User: I have an antibody Fv designed against a phage tail assembly protein. How does it sit on its target?

Target: MKTVKLDNPITVEGIEVSELTFRPVKVRDCLAMERAGSSDFEKEVGLIANLASVTKETILELYFADYMKIQEELKVFFPPVTQRT

Starting design: VH: QVQLQQSGPRLVRPSQTLSLTCAISGDSVSTRGVAWSWIRQSPSRGLEWLGRTVYISGWENYYAVSVKSRITVNPDTSRNQFTLQLNSVTPEDTALYYCARTVWSFFYPNGFDYWGQGTLVTVSS VL: QSALTQPASVSGSPGQSITISCTGTSSNVGRPGYLSWYQQHPDKAPKVLLYDVSVRASGVSSRFSGSKSGNTASLTISGLQAEDQADYHCSSLDKNYLTVFGGGTKLTVL

This is the structural model for those sequences.
């Protein structure tokens, strides 16, 4: 479990969100994300929402700086990419 | 293929506003999670990032501290472009200006993968 | 003043390996990921070489490699060739997710 405190708390459906707590990524999460058929950004939003047990809407309401903070904290769960096309 | 085409004046007088345009083909300025930046280059300062605009659930702008009081970066979805406006310019704003793209994701490394051709702007009387 | 420190120039002979350093702070280069390297030939826009410290962009030779230790990142070019003569720039994100650049390094191939 990893908790990320938001620098810019948000309000979603009347509830303030000031932090998100993420469970570790499992292989099944990666497989589910690949089957979504959506854009890469939308796949990532879906994954993050799943790991935090919140809606996609909650993730989409984050300020971009907080979204990038979450990316940085979660990168350690993914192996490094050796080359990009 | 993503291409960034710059346009704008090459000479601006001190105290005026510098305005540049970056037209996008092969992508949309409003693609979620894709940031559109302005970067300038001069012999004395090298490359200097000025600011970015990015669409997530709405538009967000980030500006370098050094220019934050004078800069605006605006997307234009109808023309698929974004603009730089830098107010109250001085000769120290003379530089080669670039626009550039960044994709932020877990699965794609972050960096400026596409750049415009560059526009040399001289600020002089 | 550039946020990140690079040597102003480096030189090497064809076939040699050279390394260009990029030093920042724990608030930028010392953070995980988000470090990139660019090559710039005269009168051209920069071109990305490496993303995320060590990930080569498409079409970039395996002669280019990157690493990071603490607050210092390194670009290594092995098997130096004449066309490698260019300016090299590093870039990172700071703790506020604002982009910062190094001062640039002119590589001369002798």
């Amino acid at each position: 479990m990893k908790t990320v405190k938001l620098d810019n708390p948000i309000t979603v459906e009347g509830i303030e969100v000031s932090e998100l707590t993420f469970r570790p990524v499992k292989v099944r999460d990666c497989l589910a994300m690949e089957r979504a058929g959506s854009s890469d950004f939308e796949k990532e939003v879906g994954l993050i929402a799943n790991l935090a047990s919140v809606t996609k809407e909650t993730i989409l309401e984050l300020y971009f700086a907080d979204y990038m903070k979450i990316q940085e904290e979660l990168k350690v769960f993914f192996p490094p990419v050796t080359q990009r096309t | 293929q993503v291409q960034l085409q710059q346009s704008g004046p090459r000479l601006v007088r001190p105290s005026q506003t510098l305005s540049l345009t970056c037209a996008i083909s092969g992508d949309s300025v409003s693609t979620r999670g894709v940031a559109w930046s302005w970067i300038r280059q001069s012999p004395s300062r090298g490359l200097e990032w000025l600011g970015r605009t990015v669409y997530i659930s709405g538009w967000e702008n980030y500006y370098a501290v050094s220019v934050k009081s004078r800069i605006t970066v605006n997307p234009d979805t109808s023309r698929n472009q974004f603009t730089l406006q830098l107010n109250s310019v001085t000769p120290e704003d003379t530089a080669l200006y670039y626009c550039a793209r960044t994709v932020w994701s877990f699965f794609y490394p972050n960096g400026f993968d596409y750049w415009g051709q560059g526009t040399l702007v001289t600020v002089s009387s | 003043q550039s946020a990140l420190t690079q040597p102003a120039s480096v030189s090497g002979s064809p076939g040699q390996s050279i390394t260009i350093s990029c030093t920042g702070t724990s608030s930028n280069v010392g953070r995980p990921g988000y470090l990139s390297w660019y090559q710039q030939h005269p009168d051209k826009a920069p071109k990305v070489l490496l993303y995320d410290v060590s990930v080569r962009a498409s079409g970039v030779s395996s002669r280019f490699s990157g690493s990071k230790s603490g607050n210092t990142a390194s670009l290594t070019i092995s098997g130096l060739q004449a066309e490698d003569q260019a300016d090299y720039h590093c870039s990172s994100l700071d703790k506020n997710y604002l982009t910062v650049f190094g001062g640039g390094t002119k590589l001369t191939v002798l």

Model: Every structure and outcome here is computed, and none rests on a binding measurement. Numbering runs sequentially along each chain; binder residues carry VH or VL, and unmarked ones belong to the target.

The Fv lies against a mostly helical surface. VH V54, VH I56, VH Y62 and VH W104 gather around target F64. In CDR-H3, VH F106 rests among E44, I48, Q71, L74, K75 and F78. VL R31 and VL Y97 engage E72, while CDR-L2 meets the target's C-terminal tail.

User: What does VH G33A do in CDR-H1?

Model: This candidate ties with the start, which stays the running best. Glycine only grazes target F41, and alanine's methyl group settles against that ring, but the added contact brings no clear gain.

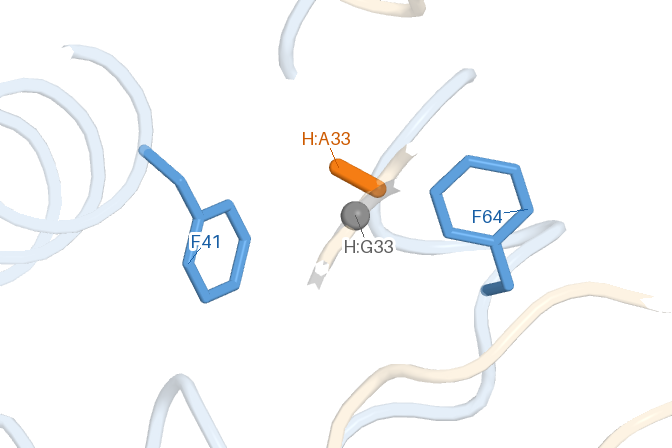
VH G33A beside target F41 and F64, with the old residue gray, the new one orange and the target's residues blue. In every panel, a dashed line is a polar contact in that particular model; some don't hold up in repeat predictions, and the text doesn't count them.

User: And VL R31E, in CDR-L1?

Model: It comes out behind in the prediction and is dropped. Arginine forms a salt bridge with target E72, so an acid here plausibly turns attraction into repulsion. The variant cannot be placed reliably on the target, leaving its actual contacts uncertain.

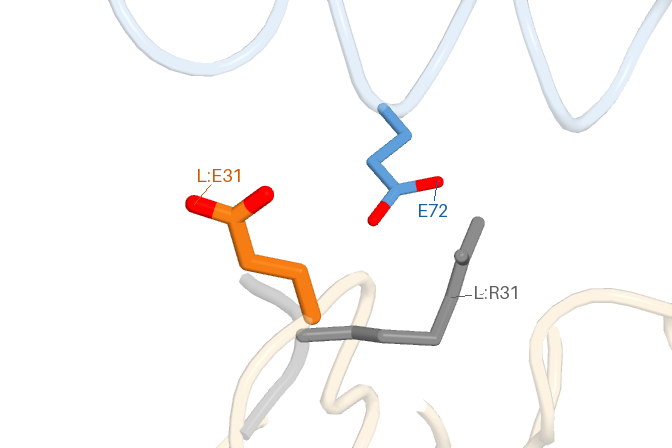
VL R31E near target E72, with the variant overlaid on the earlier design's pose.

User: How does VH S57N fare in CDR-H2?

Model: The calculation has no real preference, so serine stays. Serine hydrogen-bonds to the backbone of target L60. Asparagine still touches L60 but bonds to E61 instead, apparently an even trade.

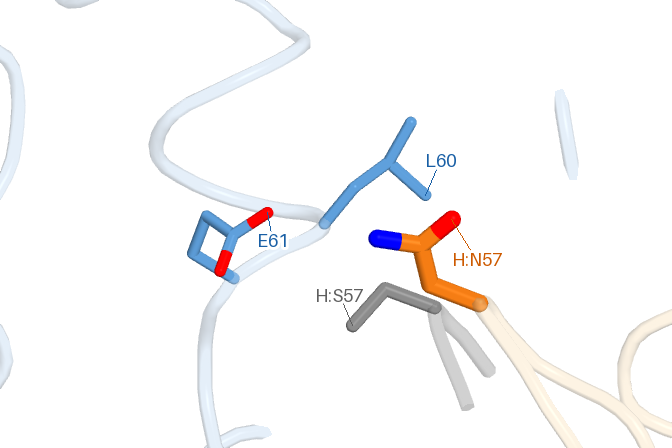
VH S57N with target L60 and E61.

User: What about VH W104F, in CDR-H3?

Model: It is favored by the calculation and becomes the running best. Both rings lie against target F64 and M68, and elsewhere VL Y34 loses its hydrogen bond to Q71. The smaller, wholly nonpolar phenyl ring may fit this hydrophobic patch more comfortably, though the contacts alone do not explain the gain.

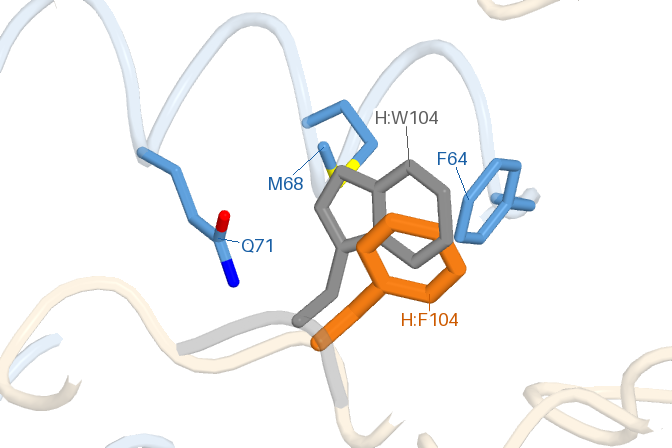
VH W104F with target F64, M68 and Q71.

User: Along the same loop, what happens with VH Y108M?

Model: The candidate is level with the running best and is not kept. Methionine leans on target D40 and R84 just as tyrosine does, and VH P109 picks up V81. A flexible chain seems able to stand in for the aromatic ring here.

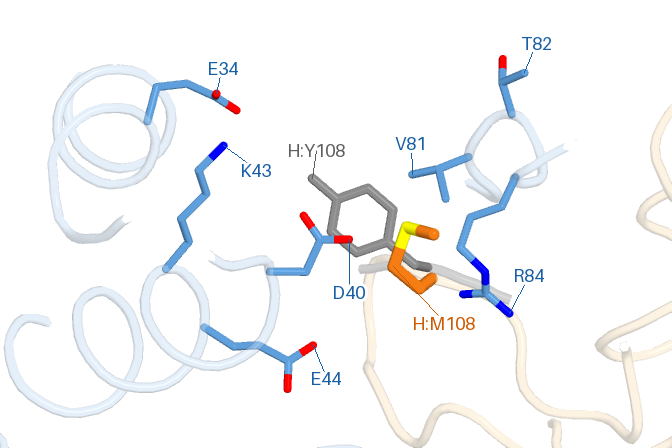
VH Y108M among target residues including D40, K43, V81 and R84.

User: Back in CDR-H2, how does VH S57G compare?

Model: It comes out ahead in the prediction, joining VH W104F in the running best. In this background serine rests against target E61, whereas glycine makes a main-chain hydrogen bond with the backbone of L60. Glycine tolerates backbone angles that strain other residues, and having no side chain may let the loop approach in a way that neither serine nor asparagine allows.

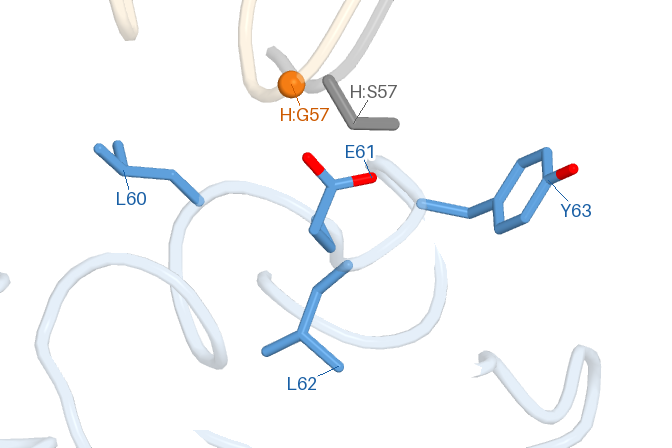
VH S57G alongside target L60, E61, L62 and Y63.

User: What does VL S58Y do in CDR-L2?

Model: The prediction hardly moves, and serine is retained. Serine just brushes target R84 and T85, while tyrosine lies along Q83, R84 and T85. VH F107 also gains a backbone hydrogen bond with V81, and VL D52 a salt bridge with K75. The tail may be too mobile for covering it to pay off.

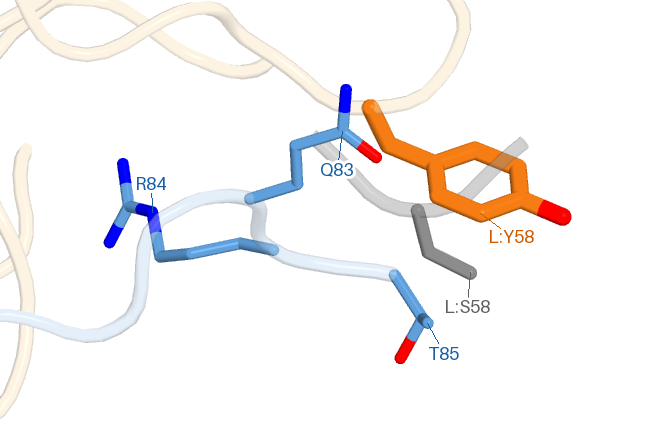
VL S58Y with target Q83, R84 and T85.

User: Suppose VL S58G comes together with VL Y97L, in CDR-L3?

Model: That candidate is expected to be a weaker binder, so neither substitution goes forward. Glycine, like serine, only skims the tail. Leucine keeps tyrosine's contacts with target A65 and M68 and adds F64, but gives up both packing and a hydrogen bond with E72. Elsewhere, polar contacts form with V81 and K75, and VH P109 leaves R84. Losing the link to E72 is a plausible cause, but neither substitution is tested alone.

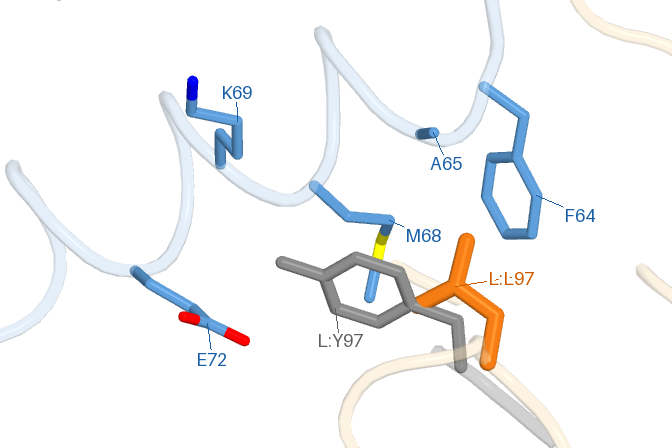
VL Y97L with target F64, A65, M68, K69 and E72.

User: How about VL V55A, in CDR-L2?

Model: It makes no appreciable difference to the prediction, and valine remains. Valine touches target V81, whereas alanine has no lasting partner, and VH P109 loses R84. These tail contacts appear to be dispensable.

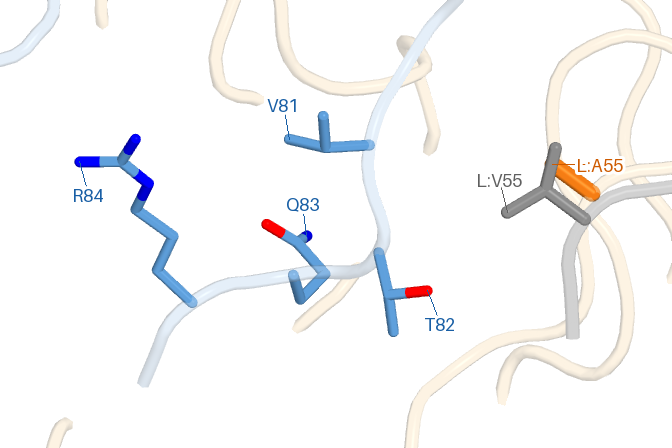
VL V55A near target V81, T82, Q83 and R84.

User: What is the effect of VH F106R in CDR-H3?

Model: The calculation disfavors it, leaving the running best unchanged. Phenylalanine nestles among target E44, L47, I48, Q71, K75 and F78. With arginine, the backbone still bonds to E44 and also reaches Q71, but packing against E44, L47 and I48 disappears. VH F104 loses its backbone bond to Q71, and VH P109 its contact with R84. A positive charge probably sits poorly in this partly hydrophobic site beside K75.

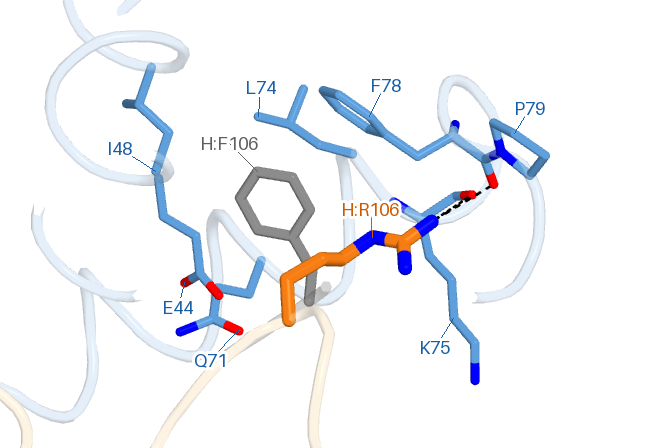
VH F106R among target residues including E44, I48, Q71, K75 and F78.

User: And VH F106S at the same position?

Model: This one roughly matches the running best and is not adopted. Serine gives up the ring's packing, while its backbone bonds to target E44 and Q71. The neighbors adjust: VH F107 leaves M33 for Q71 and L74, VH S105 trades its bond to E44 for contact with F41, and VH Y108 loses its bond to D40. The adjacent ring may partly fill the vacancy. This suggests that arginine's trouble lies in its charge or length more than in the missing ring.

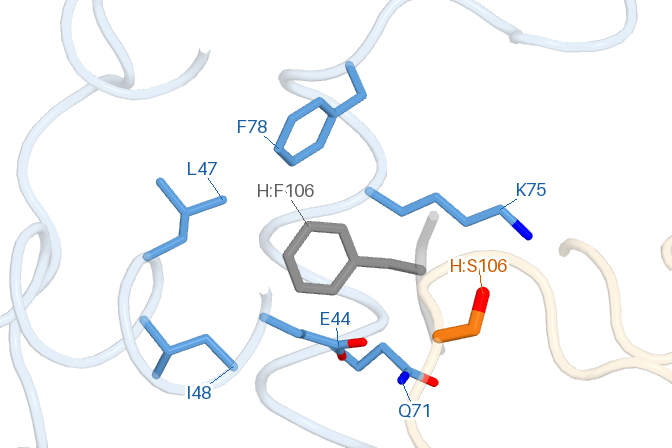
VH F106S with target E44, L47, I48, Q71, K75 and F78.

User: Where does VL R56Q, in CDR-L2, land?

Model: About even with the running best, which keeps its arginine. That residue scarcely reaches target Q83, and glutamine makes no consistent contact, as suits a peripheral position. Elsewhere VH Y108 bonds to R84, VH N110 bonds to K75 and VH P109 moves from R84 to P80, with no net benefit.

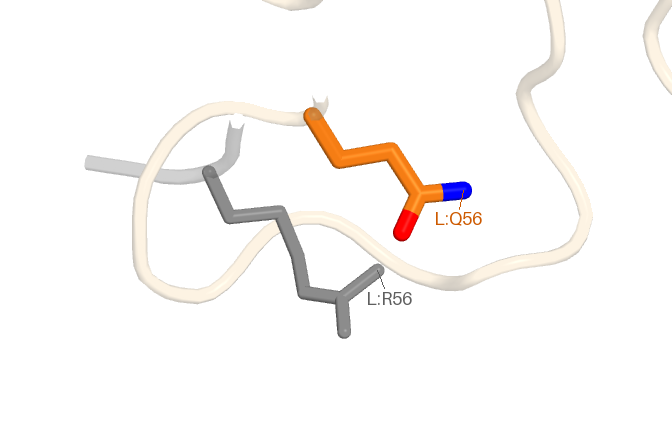
VL R56Q, with no target residue near enough to be drawn.

User: What about pairing VH F106L with VH N110H in CDR-H3?

Model: The pair is expected to make a stronger binder, and both substitutions enter the running best. Leucine preserves the backbone bond to target E44 and the packing with E44, Q71, K75 and F78, exchanging L47 and I48 for L74. Asparagine makes only glancing contact with K75, and histidine has no regular partner. VL Y34 gains a hydrogen bond to E72 and VL Y97 reaches F64, while VH Y108 and VH P109 stop resting on R84. Leucine may suit the site by being compact and nonpolar, or histidine may influence the loop's shape; the credit cannot be divided.

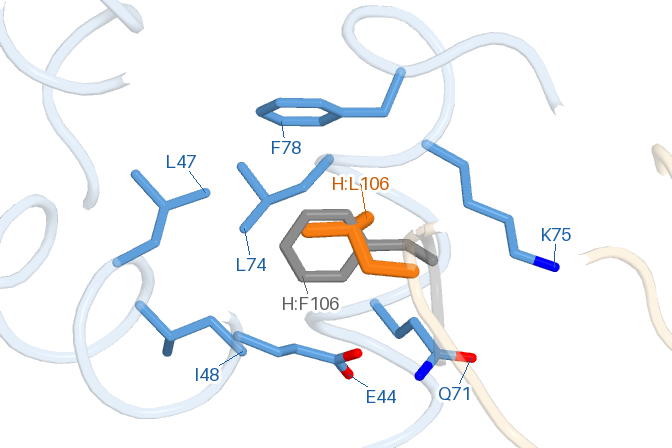
VH F106L among target residues including E44, Q71, L74, K75 and F78.

User: How does VH G58R do in CDR-H2?

Model: It falls behind in the prediction and is set aside. Glycine has no stable target contact, while arginine bonds to the backbones of L60 and L62, and other VH residues gain contacts with A65, K75 and V81. However, VL Y34 loses M68 and its bond to E72, and VL Y97 loses F64. Accommodating arginine may shift the Fv at the expense of VL.

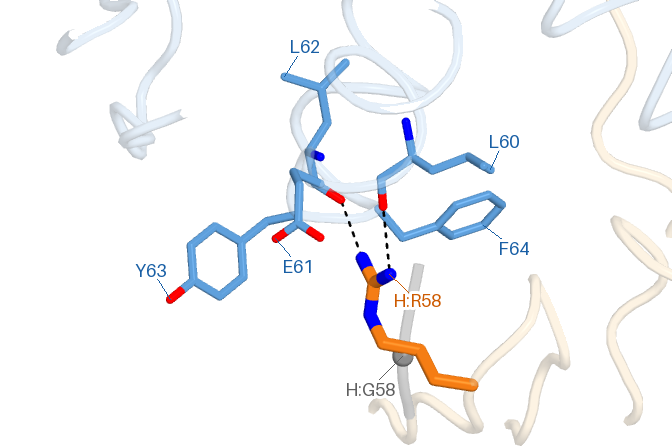
VH G58R beside target L60, E61, L62, Y63 and F64.

User: And VH V54A, in that same loop?

Model: It is strongly disfavored by the calculation, so valine stays. Valine presses against target F64, whereas alanine holds no steady contact. VH E60 also loses Y63, though VH F107 gains L47. Removing two methyl groups probably opens a gap in the hydrophobic cluster around F64.

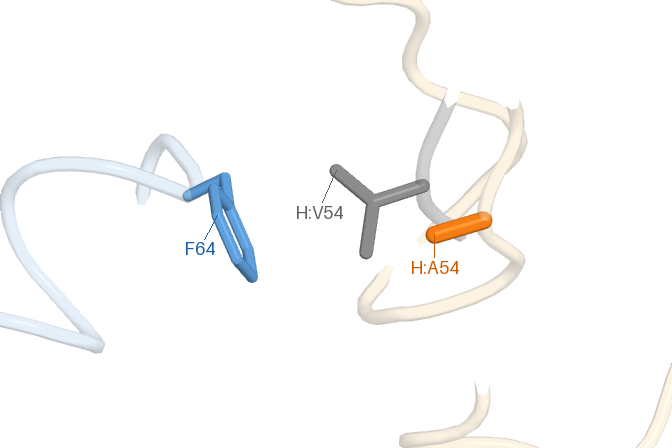
VH V54A with target F64.

User: Which design ranks highest overall?

Model: The one carrying VH S57G, VH W104F, VH F106L and VH N110H, with VL unchanged. It comes out far ahead of the start in the prediction, and its interface is modelled with moderate confidence.

Its sequences: VH: QVQLQQSGPRLVRPSQTLSLTCAISGDSVSTRGVAWSWIRQSPSRGLEWLGRTVYIGGWENYYAVSVKSRITVNPDTSRNQFTLQLNSVTPEDTALYYCARTVFSLFYPHGFDYWGQGTLVTVSS VL: QSALTQPASVSGSPGQSITISCTGTSSNVGRPGYLSWYQQHPDKAPKVLLYDVSVRASGVSSRFSGSKSGNTASLTISGLQAEDQADYHCSSLDKNYLTVFGGGTKLTVL

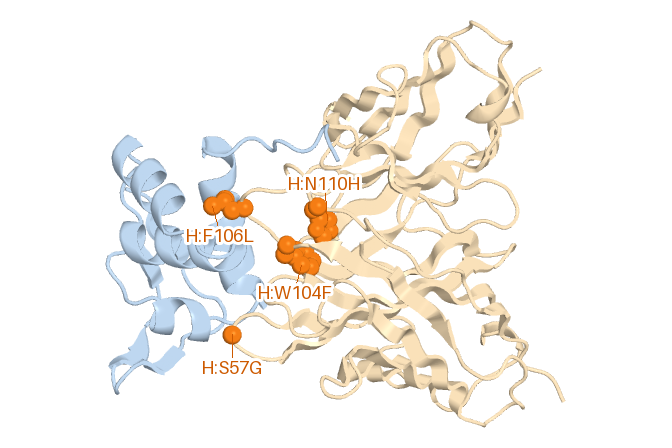
The whole final complex, with the target pale blue, the binder pale orange and the side chains that differ from the start as orange spheres.

User: So what does this target want from a binder?

Model: The predictions favor close hydrophobic packing around target F64 and M68, with valine at VH 54 and phenylalanine over tryptophan at VH 104. Nearby, they prefer glycine at VH 57, and glycine over arginine at VH 58.

At VH 106, the backbone bond to target E44 persists with every residue tried. Uncharged side chains are tolerated there, and leucine, accompanied by VH H110, ranks highest. Opposite target E72, the predictions favor keeping the positive charge of VL R31 and, less certainly, the hydrogen-bonding ring of VL Y97.

They argue against trimming VH 54, putting arginine at VH 58 or VH 106, or facing E72 with an acid. Adding or removing contacts along the target's tail makes little predicted difference.